Mutating a minibinder against a DUF507 domain protein

The target is a DUF507 domain-containing protein, or possibly one domain of it, from unclassified candidate division Zixibacteria: MQRFVNYFDYLEEEIKLKKLQRIADVLCFLIVRKKLSIPEAEEKIQEARREAQEIVPDQMETFDLIYTNRFRRLIDQYLKRPPSPK

The starting design is a helical minibinder of 91 residues: SFKERFKFLAKDKVMREVLIFVLENYRRNGDEDFEEAFVEFVVRVYSEHNGVEVDEEERETVRRAVKKLLDILDLIEDDLEEVLEAVKEAD

Backbone model:
């Protein structure tokens, strides 16, 4: 039975990571494709953080470093500043 | 996919019976006695398939496995019907 406990630990982590990746992929897509206004994108970030809190309540610092920072950089790139000649 | 992970697990005959039991009875997960009833089921299936008596150390390992499996099923609650079908298709 111990090998099943070890596999379930692995499987649980994989499921959590895949759920977080899907949340991030959808939001990144909407920002990059300019499907959201800036206020809508900010609201979607908070929704993503709430969902992540449900999945990984003890890893929110890591989530913010990897995903929230990425979302805010994408907002800056695609919604706040159109590409400039610079 | 998740269903492919569970289909792979279900190639093990003990695990297949365990998965079918918990997936068919998942609605009982909130019941006061379900977790222990599930542990008793797993101990019985394991003993019958392996021809061995389950000692207290192995029973505690079963309790850990049951708790982890229930946690996993909670994470994929929307997919449980699909997973059950995949497990039944295995072997």
């Amino acid at each position: 039975m111990q090998r099943f406990v070890n596999y379930f630990d692995y499987l649980e982590e994989e499921i959590k990571l895949k759920k977080l990746q899907r949340i991030a992929d959808v939001l990144c897509f909407l920002i990059v494709r300019k499907k959201l206004s800036i206020p809508e994108a900010e609201e979607k970030i908070q929704e993503a953080r709430r969902e992540a809190q449900e999945i990984v309540p003890d890893q929110m610092e890591t989530f913010d470093l990897i995903y929230t920072n990425r979302f805010r950089r994408l907002i800056d790139q695609y919604l706040k500043r159109p590409p400039s000649p610079k | 996919s998740f269903k492919e992970r569970f289909k792979f697990l279900a190639k093990d005959k003990v695990m297949r019976e365990v998965l079918i039991f918990v997936l068919e009875n998942y609605r009982r997960n909130g019941d006061e006695d379900f977790e222990e009833a599930f542990v008793e089921f797993v101990v019985r299936v394991y003993s019958e398939h392996n021809g061995v008596e389950v000692d207290e150390e192995e029973r505690e390992t079963v309790r850990r496995a049951v708790k982890k499996l229930l946690d996993i099923l909670d994470l994929i609650e929307d997919d449980l019907e699909e997973v059950l079908e995949a497990v039944k298709e295995a072997d």

The site lies mainly along the target's N-terminal helix, where hydrophobic Phe4, Phe8, Leu11 and Ile15 sit among charged Asp9, Glu12, Glu14 and Lys18. The binder meets it chiefly with helices 1 and 4. All structures and binding outcomes here are computed, not measured. Mutations are always in the binder, and each variant is built on and compared with the current lead, initially the starting design.

Phe2 to Leu with Ile72 to Thr is predicted to bind better. Leu2, in helix 1, keeps the contacts with target Ile15 and Lys18 and adds Glu14. As the pose shifts, Thr72 in helix 4 leaves target Phe8 and Leu11, stays on Glu12 and reaches Ile15 and Lys16. A small polar residue may suit those charged neighbors, though either mutation could be responsible. Both are carried forward.

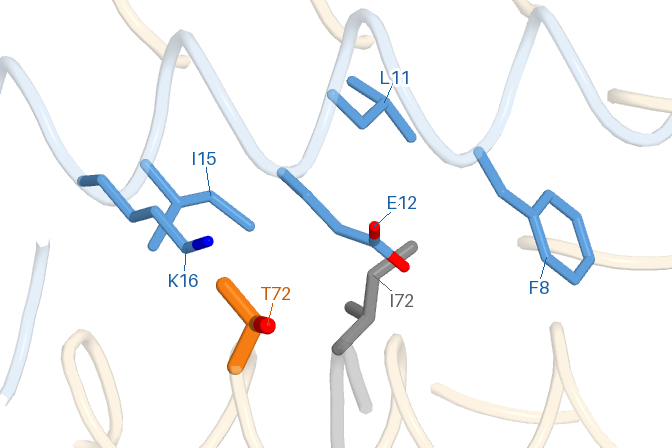
Ile72 to Thr, with the old side chain gray, the new one orange, and target Phe8, Leu11, Glu12, Ile15 and Lys16 blue. In every panel, a dashed line is a polar contact in that particular model; the discussion ignores those that don't recur across predictions.

With Met15 to Tyr, Val62 to Met, Thr72 to His and Ile76 to Met, predicted affinity decreases sharply. No reliable pose emerges. In the lead, Met15 in helix 2 nestles against target Phe4, Tyr7 and Phe8, where a rigid ring may fit poorly, but the other mutations also alter contact residues.

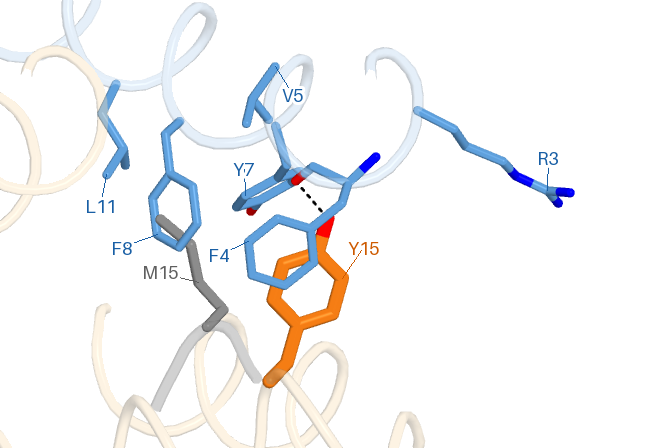
Met15 to Tyr, with target Phe4, Tyr7, Phe8 and Leu11.

A variant carrying Leu2 to Asp, Phe6 to Ile, Tyr46 to Trp and Lys68 to Tyr is predicted to bind far worse. Its placement is uncertain, so only the old contacts offer clues. Lys68 forms salt bridges with target Asp9 and Glu12, which tyrosine cannot, and aspartate would bring a negative charge near target Glu14.

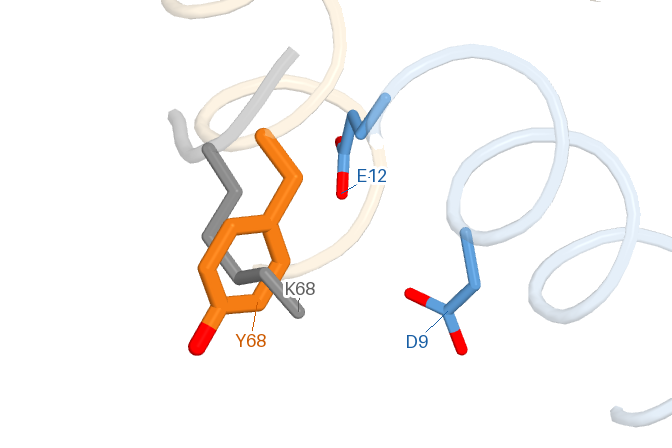
Lys68 to Tyr, laid onto the lead's pose, with target Asp9 and Glu12.

Together, Arg5 to Gly, Leu19 to Phe, Ala65 to Tyr and Leu73 to Ile are predicted to be very harmful. Glycine gives up the salt bridge to target Glu14 and may loosen helix 1. Tyr65 keeps target Val5 and Phe8 and reaches Asp9, but cannot balance its charge. Phe19 still meets target Leu11, while Ile73 makes no lasting contact.

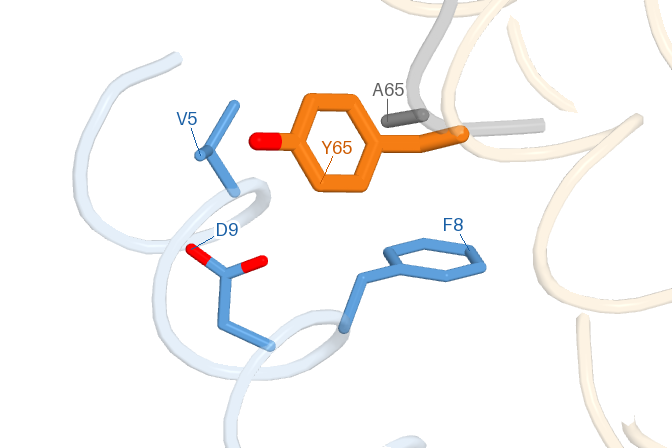
Ala65 to Tyr, with target Val5, Phe8 and Asp9.

Next come Leu2 to Ile, Arg5 to Glu, Leu9 to Gln and Glu58 to Ile, and predicted affinity decreases steeply. The model cannot settle on a pose. Plausible causes include reversing the charge facing target Glu14 and putting a polar amide where leucine covers target Tyr7 and Leu11.

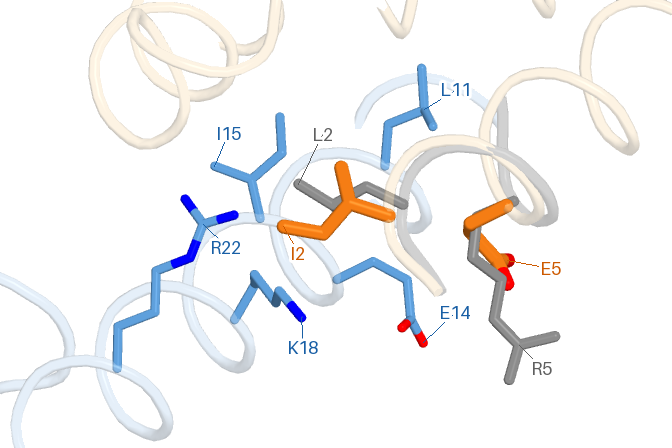
Arg5 to Glu and Leu2 to Ile, laid onto the lead's pose, with target Leu11, Glu14, Ile15 and Lys18.

Combining Met15 to Leu, Val62 to Gly, Val66 to Leu and Leu69 to Met is predicted to be harmful. Leu15 loses target Phe8, Gly62 only grazes target Met1, and Tyr46 drops its hydrogen bond to that residue's backbone. Leu66 stays marginal. Met69 extends its packing from target Phe8 to Leu11 and Glu12, apparently too little to compensate.

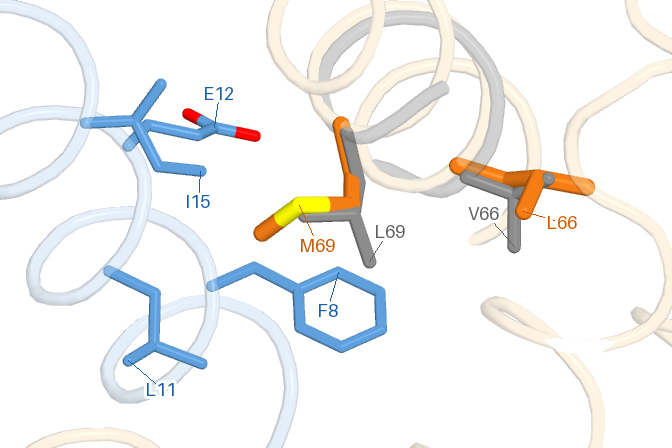
Leu69 to Met and Val66 to Leu, with target Phe8, Leu11, Glu12 and Ile15.

The pair Arg5 to Phe and Val14 to Lys is predicted to bind much worse. No trustworthy pose is found. Phenylalanine cannot form a salt bridge with target Glu14, and lysine puts a charge where valine rests on target Phe4; either could be costly.

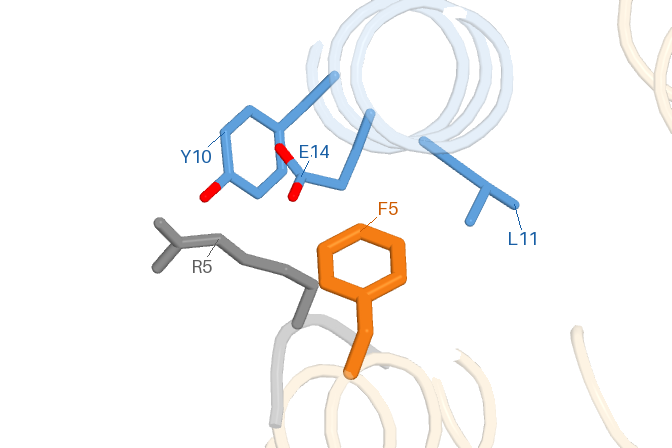
Arg5 to Phe, with target Tyr10, Leu11 and Glu14.

With Leu9 to Val, Phe38 to Ile, Ala65 to Lys and Glu81 to Pro, predicted affinity increases. Val9 keeps target Tyr7 and Leu11 and adds Tyr10, which the binder's Phe8 now also meets. Lys65 leaves target Val5 but still lies along target Phe8, and takes over the Asp9 salt bridge from Lys68. Lysine's hydrocarbon stem and charged tip seem suited to this boundary, though no mutation is isolated. Positions 38 and 81 have no stable target contact before or after. All four enter the current lead.

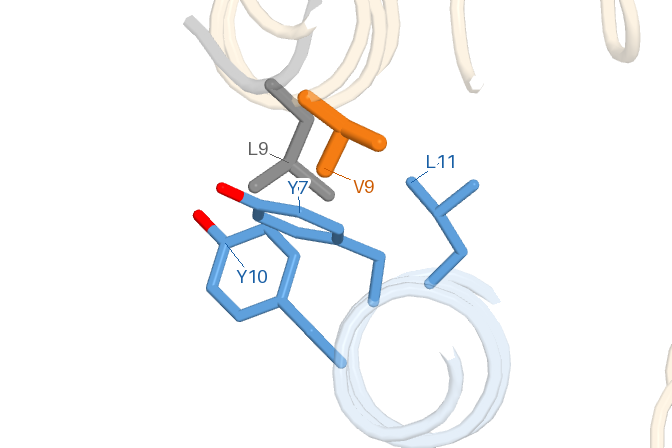
Leu9 to Val, with target Tyr7, Tyr10 and Leu11.

His49 to Val with Thr72 to Ile is predicted to bind worse. Position 49 stays off the interface, and Ile72 touches target Glu12 and Ile15 just as threonine does, so the contacts do not explain the result. It agrees with the earlier hint favoring threonine, but again a second mutation is present.

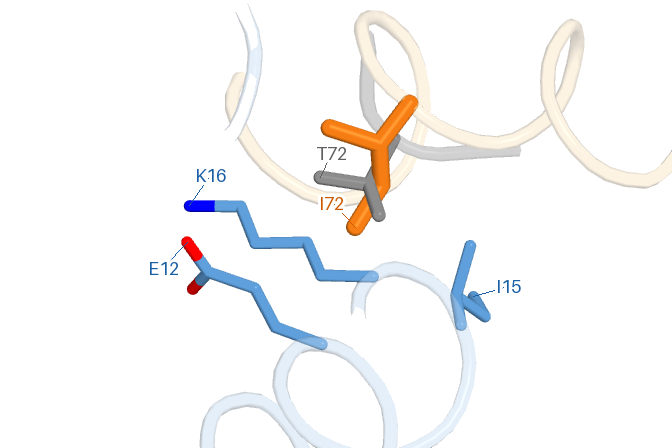
Thr72 to Ile, with target Glu12, Ile15 and Lys16.

Introducing Leu75 to Phe and Asp79 to Pro is predicted to be harmful. Phe75 retains target Lys19 and Ile55 but loses Ile15. Proline removes the salt bridge from Asp79 to target Arg22 and, lacking a backbone NH, may distort helix 4.

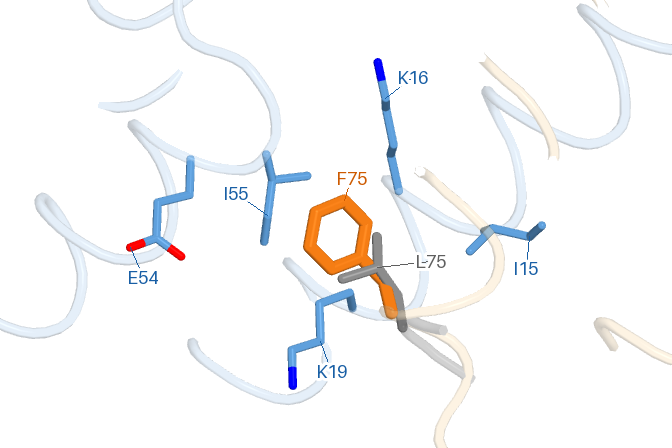
Leu75 to Phe, with target Ile15, Lys19 and Ile55.

For Leu2 to Gln with Arg5 to Leu, predicted affinity decreases. Gln2 keeps its packing and adds a hydrogen bond to the backbone of target Ile15. Leu5 spreads onto target Leu11, Ile15 and Lys18, but the Glu14 salt bridge is gone, and Leu75 stops packing against target Ile15 and Lys19. New contacts need not make up for those they displace.

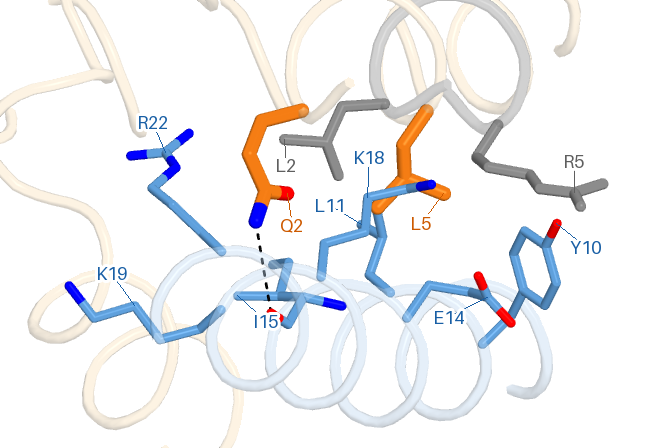
Arg5 to Leu and Leu2 to Gln, with target Leu11, Glu14, Ile15 and Lys18.

The variant with Phe6 to Tyr and Lys65 to Ile is predicted to bind far worse. Tyr6 keeps target Leu11 and Ile15, although its hydroxyl may be unwelcome on so hydrophobic a patch. Ile65 contacts target Phe4, Val5 and Phe8 but gives up Asp9. Lys68 recovers that salt bridge, so the contacts only partly explain so large a drop.

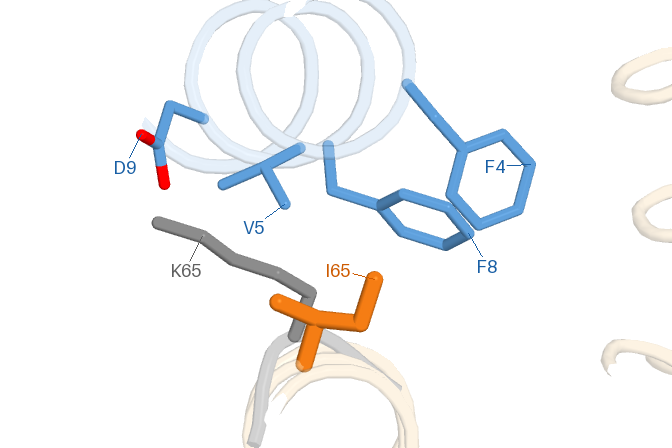
Lys65 to Ile, with target Phe4, Val5, Phe8 and Asp9.

Val14 to Ala, Met15 to Trp, Lys68 to Arg and Leu73 to Arg are jointly predicted to be very harmful. The complex has no dependable pose. Alanine offers target Phe4 less surface than valine, and tryptophan may crowd the aromatic cluster that methionine fits against.

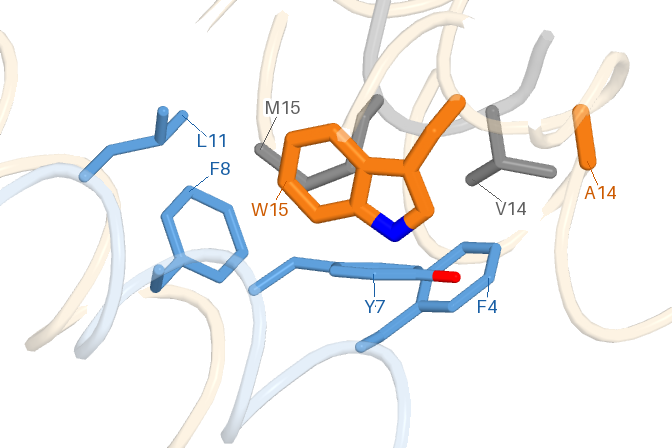
Met15 to Trp and Val14 to Ala, with target Phe4, Tyr7, Phe8 and Leu11.

When Arg5 to Glu accompanies Leu75 to Val, predicted affinity decreases greatly. Glu5 hydrogen-bonds to target Tyr10 but sits close to target Glu14, probably turning attraction into repulsion. The shorter Val75 keeps target Ile15 and Lys19 and gains a backbone hydrogen bond to Arg22, but no longer reaches Ile55.

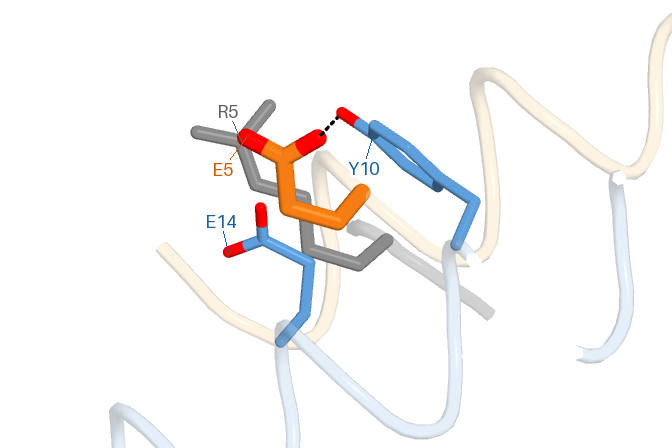
Arg5 to Glu, with target Tyr10 and Glu14.

Met15 to Lys, Tyr46 to His, Lys65 to Thr and Asp79 to Glu give a variant predicted to bind much worse. Lys15 loses target Phe8 and brings charge among aromatic rings, His46 loses target Phe4, and Thr65 forfeits the salt bridge to target Asp9. Glu79 pairs with both target Lys18 and Arg22, which seemingly cannot offset those losses.

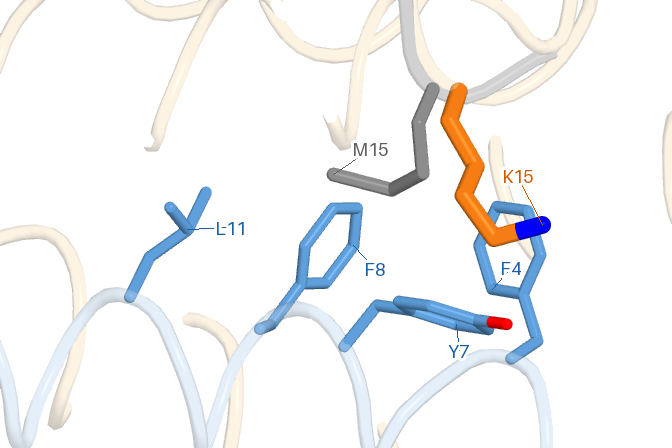
Met15 to Lys, with target Phe4, Tyr7, Phe8 and Leu11.

Making Phe6 to Arg, Phe8 to Leu, Val9 to Arg and Leu69 to Glu is predicted to be severely harmful. The binder cannot be placed with confidence. Charges replace side chains that cover target Tyr7, Phe8, Leu11 and Ile15, and burying them would probably cost too much lost hydration.

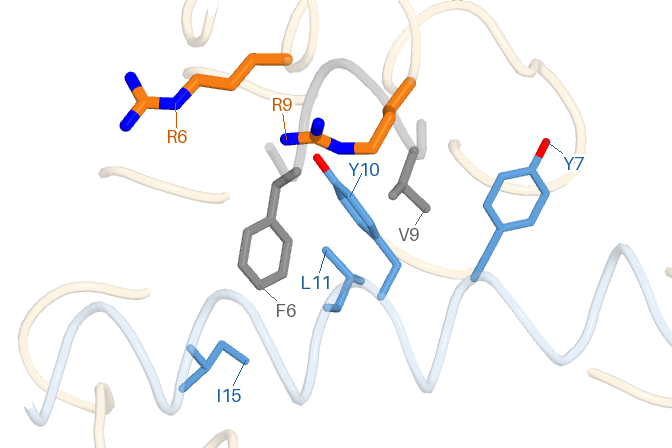
Val9 to Arg and Phe6 to Arg, laid onto the lead's pose, with target Tyr7, Tyr10, Leu11 and Ile15.

The best design overall carries Phe2 to Leu, Leu9 to Val, Phe38 to Ile, Ala65 to Lys, Ile72 to Thr and Glu81 to Pro. It is predicted to bind far better than the start, with a confidently modelled interface: SLKERFKFVAKDKVMREVLIFVLENYRRNGDEDFEEAIVEFVVRVYSEHNGVEVDEEERETVRRKVKKLLDTLDLIEDDLPEVLEAVKEAD

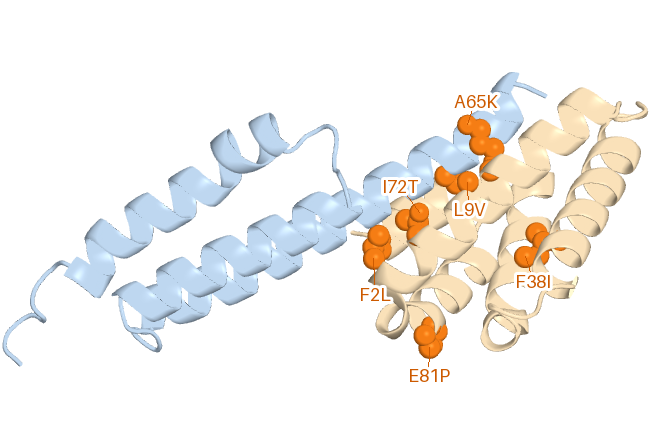
The whole final complex, with the target pale blue, the binder pale orange, and side chains that differ from the start as orange spheres.

For this target, the predictions favor a hydrophobic center edged with complementary charges, though each preference is inferred from grouped mutations. On the binder, Val14, flexible Met15 and Leu69 cover target Phe4, Tyr7 and Phe8 between them, while Tyr46 packs against target Phe4 and hydrogen-bonds to the backbone of target Met1. Nonpolar Leu2, Phe6, Val9 and Leu75 cover the stretch from target Tyr7 to Ile15, with small polar Thr72 beside target Glu12.

At the edges, the predictions favor binder Arg5 opposite target Glu14, Lys65 opposite target Asp9, and an acid at position 79 opposite target Arg22. They disfavor charges in the hydrophobic center, bulky rings at position 15, an acid at position 5, and trading those salt bridges for extra packing.